The starting design was a helical minibinder of 91 residues, lying across the strands of the chaperone NapD from Rhodoferax sp.

Target sequence: MNISSAIVYAKPLHEARLLRQLKELPGVEIHANTDDGRLIVTLECDNDVQAVDLYKTIEHLPGALSVAMIFQQTEPNPEQELTPCK

Starting binder sequence: SKSRRRELKELLIILALLKAMELSGLPEEVRERIEEFERMLREAAEEEDPEEAIEELIELAREILEDAADVDEEQRIKIVNAARIILRRLQ

Folding the sequences together gives this model.
Amino acid sequence: MNISSAIVYAKPLHEARLLRQLKELPGVEIHANTDDGRLIVTLECDNDVQAVDLYKTIEHLPGALSVAMIFQQTEPNPEQELTPCK
Amino acid sequence: SKSRRRELKELLIILALLKAMELSGLPEEVRERIEEFERMLREAAEEEDPEEAIEELIELAREILEDAADVDEEQRIKIVNAARIILRRLQ
Repeated sequence: MNISSAIVYAKPLHEARLLRQLKELPGVEIHANTDDGRLIVTLECDNDVQAVDLYKTIEHLPGALSVAMIFQQTEPNPEQELTPCK
Repeated sequence: SKSRRRELKELLIILALLKAMELSGLPEEVRERIEEFERMLREAAEEEDPEEAIEELIELAREILEDAADVDEEQRIKIVNAARIILRRLQ
């Protein structure tokens, strides 16, 4: 499991377009937007490869100017981390 | 565990919100506290038992948001409010 947070910068006048594009992507959650075209998002993926692919997908969205990765956390296989109550 | 993963996820969101505030022109002292928060979060994510670090991060975030809320700026207010909602869930 990979979870990361990022700031996505919208192209001028394309903020609404970018919002719609991001809402269509599985694993992307929008937490805030600013009036100056910045969107605060999290990316939640099954593994690091999918996280890289999702990041690149967002970076190439027609409404996106750029993406700044703020922080990421990788967890081992979730099934191996599931423990009974202890 | 589930609780630790959820807490770390919410702290990651808070960090991204704090970083967005830096671009709106914060006092130097507030920016330094955001850098401290980022460093502490990075260290906590690597710890086997991060419970104390997470509690310190929650308190530091609260202090940063109080200082940032005193500056009258529309963009910052949106960010502060979003971060406060998330922080409330960590308590």

All structures and binding outcomes here are computed predictions, with no experiment behind them.

Helix 1 made most of the interface. At one end, binder R5 formed a salt bridge with target E75, and binder K9 paired with target E29 and E44. Binder L12, I13, L15, A16 and L17 then covered a largely hydrophobic surface that included target I3, I40, I70 and F71. Helix 2 rested against target F71 and Q73, while helix 4 met target T34 and the loop residues D35 and D36. Each mutant was made from, and compared with, the best design so far, called the baseline.

## Mutant 1: A45T

With A45T, the binder was predicted to be on par with the starting design. The alanine in helix 2 lay against target Q73, and threonine did the same, with no evident benefit from its added hydroxyl and methyl groups. The starting design remained the baseline.

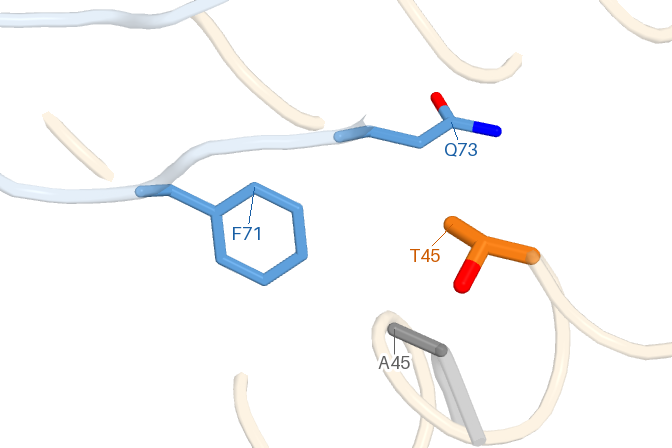
A45T beside target F71 and Q73, with the old side chain in gray, the new one in orange and target residues in blue. Only one of the repeated predictions is pictured each time, with dashes for its possible hydrogen bonds; the text follows the consensus of the predictions, so the two can differ.

## Mutant 2: R5F and Q75N

Together, R5F and Q75N boosted predicted binding. In helix 1, position 5 traded its salt bridge with target E75 for packing against target M1, I3 and E75. In helix 4, glutamine had touched target D36 and hydrogen-bonded to R38; the shorter asparagine sat on target T34 and bonded to the backbone of D35. Binder A20 also reached target I40. Either replacement could have supplied the gain, and both entered the baseline.

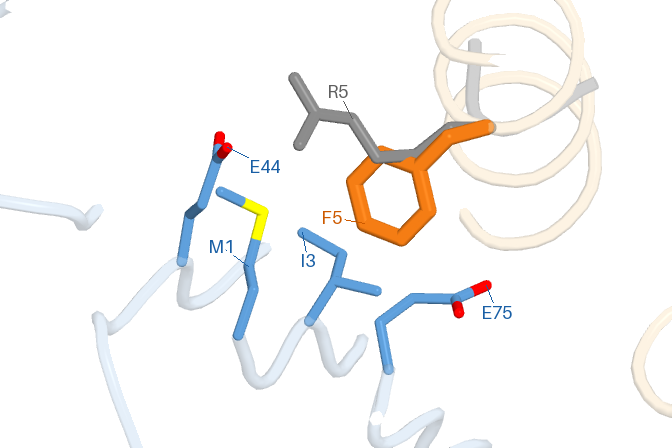
R5F with target M1, I3, E44 and E75.

## Mutant 3: I79L

The modelled interaction of the I79L mutant gained strength over the baseline. Isoleucine in helix 4 had touched only target T34, whereas leucine reached I40 as well. Moving the branch one carbon outward probably suited this hydrophobic patch. L79 was carried forward.

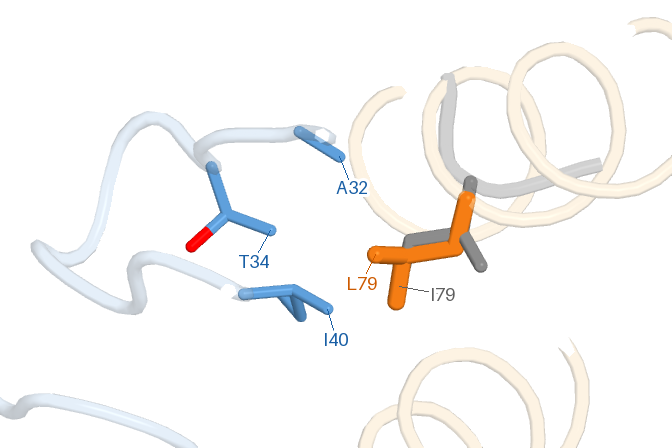
I79L with target A32, T34 and I40.

## Mutant 4: K78E and L79I

Swapping in K78E and L79I was predicted to leave a much weaker binder. The lysine in helix 4 had formed a salt bridge with target D35; glutamate, carrying the same charge as that aspartate, merely rested on target N33. L79I undid the previous replacement and lost target I40 again. The charge reversal probably added to that cost, though it was never tested alone. Neither was kept.

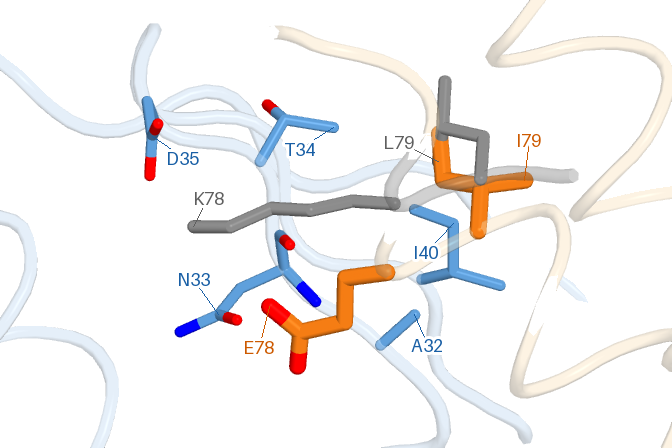
K78E and L79I with target A32, N33, T34, D35 and I40.

## Mutant 5: R62Q

R62Q gave a binder expected to match the baseline. Neither arginine nor glutamine at this helix 3 position made a lasting contact with the target, which probably explains the indifference. R62 stayed.

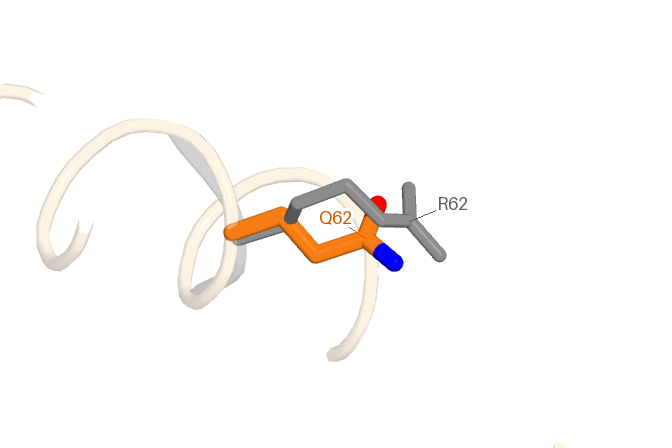
R62Q, with no target residue near enough to be drawn.

## Mutant 6: L12F and A20V

In helix 1, L12F and A20V sharply reduced computed binding. Leucine had fitted among target I3, S5 and F71, with a backbone hydrogen bond to S5; phenylalanine touched only F71 and Q73. Valine kept target I40 and added I7, but lost the alanine's backbone hydrogen bond to target R38. Binder F5 also came off target I3, and binder L15 and A16 off target I70, as though the added bulk kept the helix from seating. Both replacements were dropped.

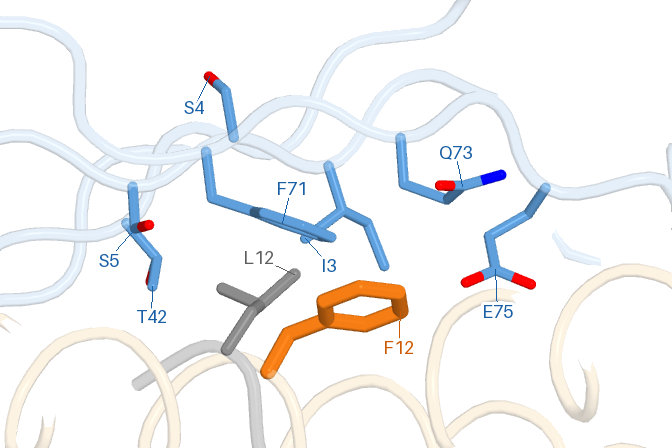
L12F with target I3, S4, S5, T42, F71, Q73 and E75.

## Mutant 7: L17Y

The L17Y mutant lost a great deal of predicted strength against the baseline. Leucine in helix 1 had rested on target I40. Tyrosine kept that contact, added target H31 and A32, and hydrogen-bonded to the H31 backbone. However, binder A20 and L79 both lost touch with target I40, so the large ring may have made its contacts at its neighbours' expense. The baseline was unchanged.

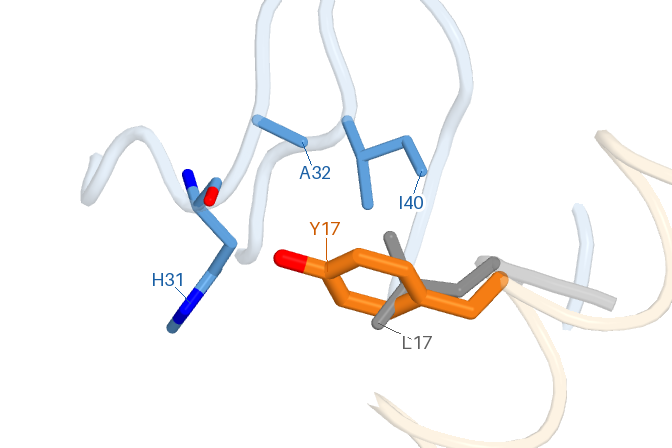
L17Y with target H31, A32 and I40.

## Mutant 8: L23F and E38K

Introducing L23F and E38K left a far weaker binder in the prediction. Binder L23, in a loop, had leaned on target Y9, and E38 in helix 2 had grazed target I70. Neither new side chain held a contact, and the whole binder shifted. Binder R4 and L8 found new partners, while binder L12, A20 and L41 parted from target S5, I40 and F71, respectively. The damage could not be assigned to one replacement, and neither was retained.

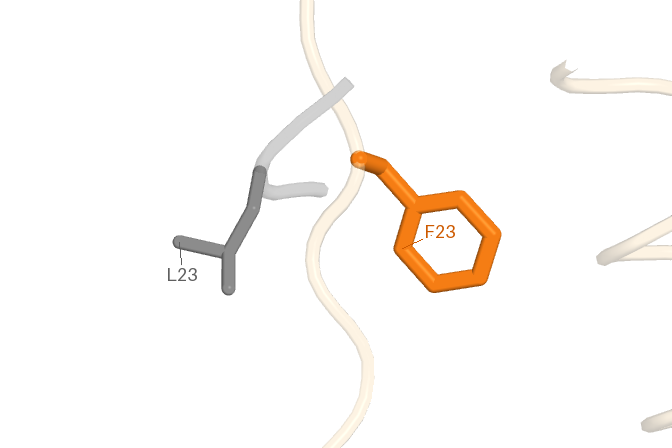
L23F, with the old binder laid onto the new pose and no target residue close enough to be drawn.

## Mutant 9: R42Q

With R42Q, predicted binding was level with the baseline. Both arginine and glutamine lay against target F71 from helix 2, suggesting that this contact did not need a positive charge. The replacement was not adopted.

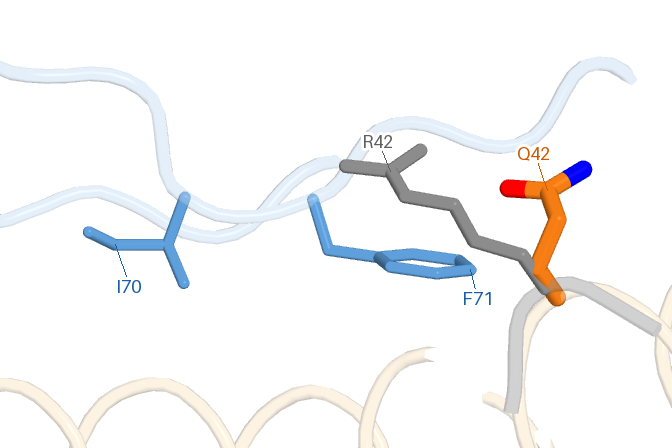
R42Q with target I70 and F71.

## Mutant 10: F5I

F5I did not appreciably alter modelled binding. The phenylalanine in helix 1 had spanned target M1, I3 and E75, whereas isoleucine touched only M1. The ring's wider coverage apparently counted for little, but F5 remained in the baseline.

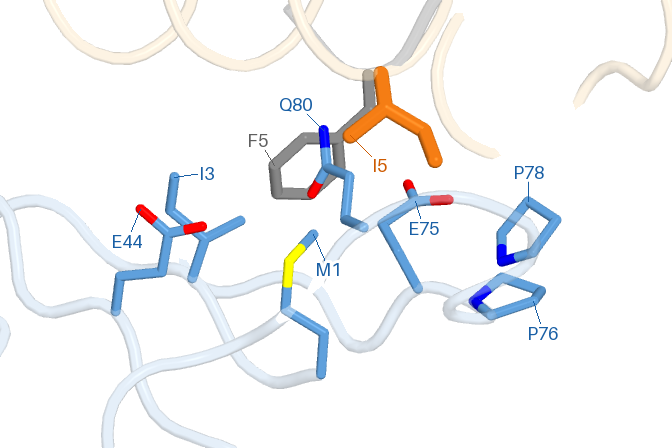
F5I with nearby target residues, including M1, I3, E44 and E75.

## Mutant 11: L12M

The interaction made by the L12M mutant was predicted to be stronger than the baseline's. Methionine kept the leucine's contacts with target I3 and F71 and its backbone hydrogen bond to S5, while packing against S4 in place of S5. Binder A45 also came onto target F71. A flexible, unbranched side chain probably fitted more easily between helix 1 and the strands. M12 joined the baseline.

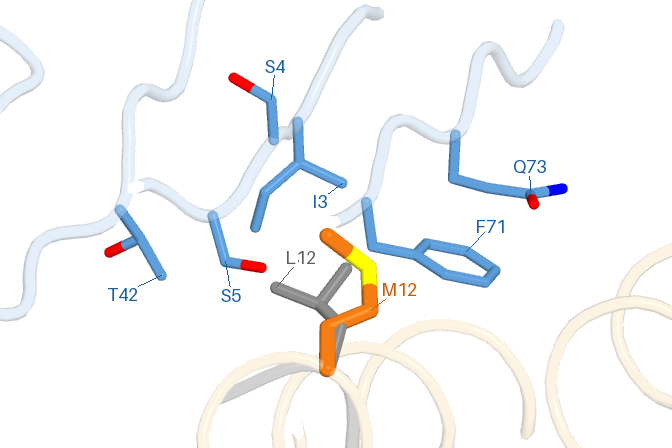
L12M with target I3, S4, S5, T42, F71 and Q73.

## Mutant 12: N75L

Swapping in N75L was expected to weaken the binder greatly. Leucine still sat on target T34, but could not reproduce the asparagine's hydrogen bond to the backbone of target D35. The two side chains are similar in size, so the amide was probably what helix 4 needed here. A new hydrogen bond from binder S24 to target R38 did not compensate, and N75 stayed.

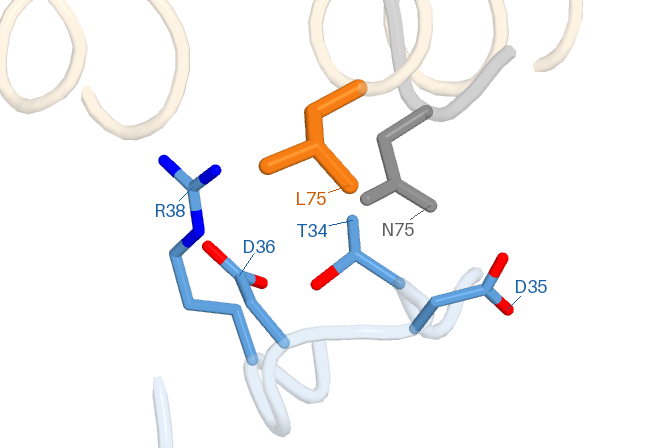
N75L with target T34, D35, D36 and R38.

## Mutant 13: K19F

K19F gave a binder predicted to be about as good as the baseline. Lysine in helix 1 had lain against target I70, presumably through its aliphatic stem, and the aromatic ring found no further partner. K19 was retained.

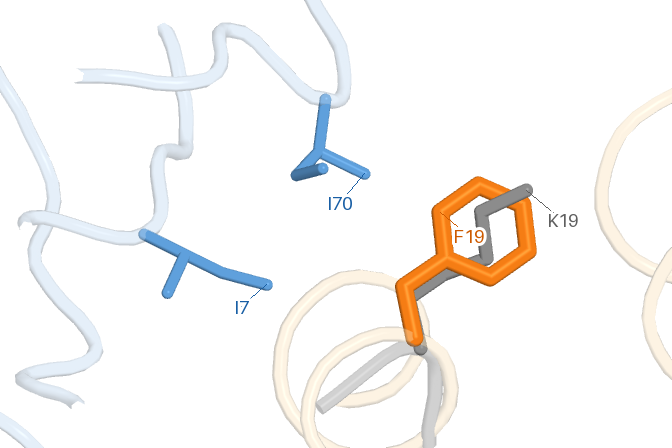
K19F with target I7 and I70.

## Mutant 14: M12F

In this binder, M12F cut predicted binding severely. Phenylalanine kept target I3 and F71 and reached Q73, but lost S4 and the backbone hydrogen bond to S5. Binder L41 and A45 also came away from target F71, suggesting that the rigid ring disturbed the packing of helix 2 as well. Here phenylalanine was harmful without A20V alongside it, and M12 stayed.

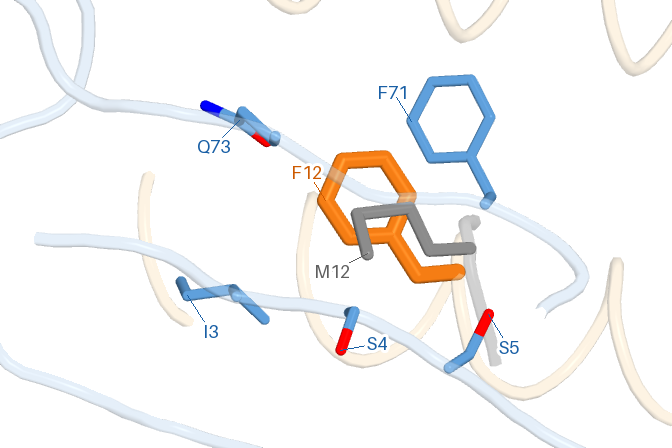
M12F with target I3, S4, S5, F71 and Q73.

## Mutant 15: K2R and A45T

The mutant carrying K2R and A45T kept the baseline's computed strength. Lysine at the start of helix 1 had only brushed target E79, and arginine made no stable contact. Threonine added target Q73 to the alanine's contact with F71. Meanwhile binder F5 lost target E75, and binder R42 lost a hydrogen bond to the backbone of target I70. These changes were either minor or offsetting, and neither replacement was kept.

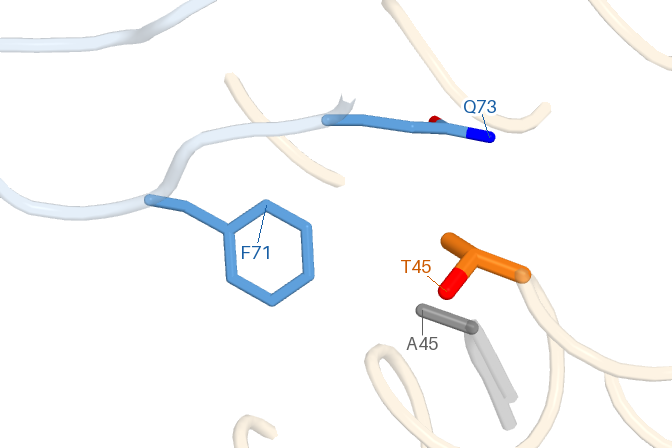
A45T with target F71 and Q73.

## Mutant 16: K2R and M12F

Combining K2R with M12F left a much poorer binder in the model. Position 2 stayed peripheral, grazing target E75 instead of E79. Of the methionine's partners, phenylalanine kept only target F71, from which binder L41 and A45 again withdrew. Given its effect alone, M12F was the likely cause. The baseline stood.

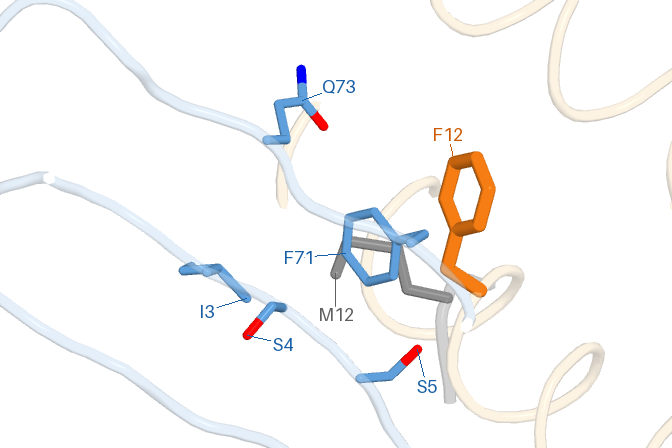
M12F with target I3, S4, S5, F71 and Q73.

## Mutant 17: L17I and R42H

With L17I and R42H, the design was predicted to bind better than the baseline. Isoleucine in helix 1 rested on target I40, as leucine had. Histidine in helix 2 stayed against target F71 but gave up the arginine's hydrogen bond to the backbone of target I70. These contacts do not explain the gain, and neither replacement was tested alone. Both were carried forward.

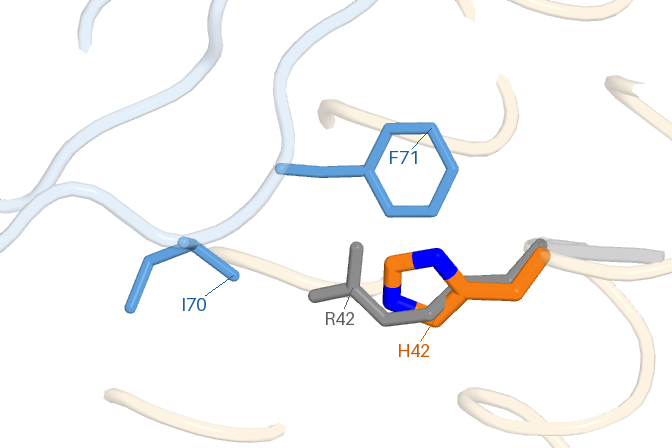
R42H with target I70 and F71.

## Mutant 18: F5R and I17M

F5R and I17M together made no real difference to predicted binding. Arginine restored the salt bridge with target E75 but gave up the ring's contacts with target M1 and I3. Methionine kept target I40 and added H31, and binder L79 regained a contact with target I40 that had lapsed in the baseline. Both replacements may have been neutral, or their effects may have cancelled. Neither was adopted.

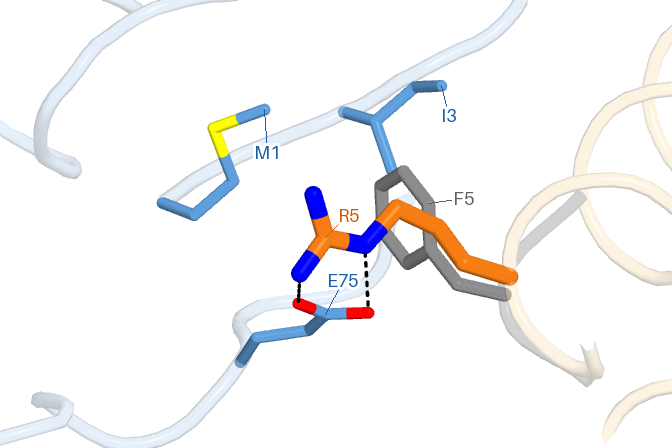
F5R with target M1, I3 and E75.

## Mutant 19: I17P

The modelled interaction of the I17P mutant was far weaker than the baseline's. Isoleucine had sat on target I40, but with proline the binder could not be placed reliably, so no new contacts could be read. Proline lacks the backbone amide hydrogen that a helix relies on, and probably distorted helix 1. I17 stayed.

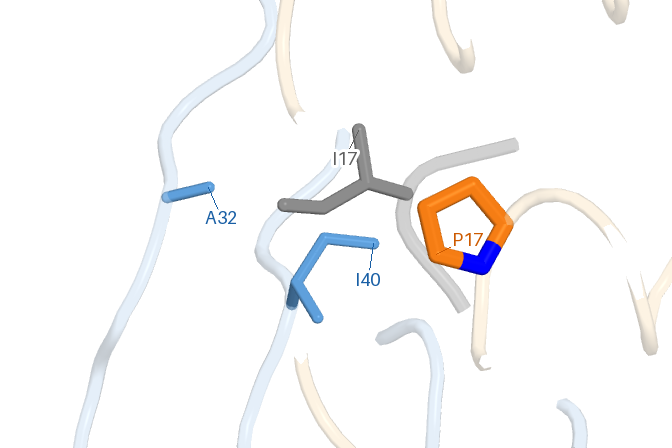
I17P with target A32 and I40.

## The final design

The best design was mutant 17, carrying R5F, L12M, L17I, R42H, Q75N and I79L. It was predicted to bind far better than the start, with a confidently modelled interface.

Final binder sequence: SKSRFRELKELMIILAILKAMELSGLPEEVRERIEEFERMLHEAAEEEDPEEAIEELIELAREILEDAADVDEENRIKLVNAARIILRRLQ

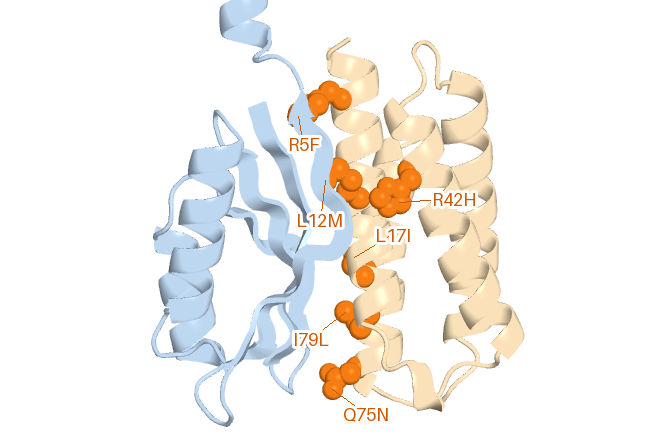
The final complex, with the target in pale blue, the binder in pale orange and the side chains that differ from the start as orange spheres.

## What NapD wants from a binder

The predictions favor an unbroken helix laying medium-sized hydrophobic side chains across target I3, I40, I70 and F71. Methionine did best at binder position 12. At 17, leucine, isoleucine and methionine all appeared compatible with target I40, with isoleucine in the best design. Helix 2 helps cover target F71 through binder L41, H42 and A45. Binder K9 kept its salt bridges with target E29 and E44, though it was never varied.

Near target T34 and D35, the predictions favor specific polar partners: asparagine at binder position 75 for the D35 backbone, and probably lysine at 78 for its carboxylate. Beside them, leucine did better than isoleucine at 79, although its contact with target I40 was absent from the final model.

Binder positions 2, 5, 19, 42, 45 and 62 tolerated the replacements tried. The predictions argue against phenylalanine at 12, tyrosine or proline at 17 and leucine at 75, and less directly against glutamate at 78. The pairing of L23F with E38K was also disfavored. On this surface, a side chain that leaves its neighbours seated appears to be worth more than a larger one that adds contacts of its own.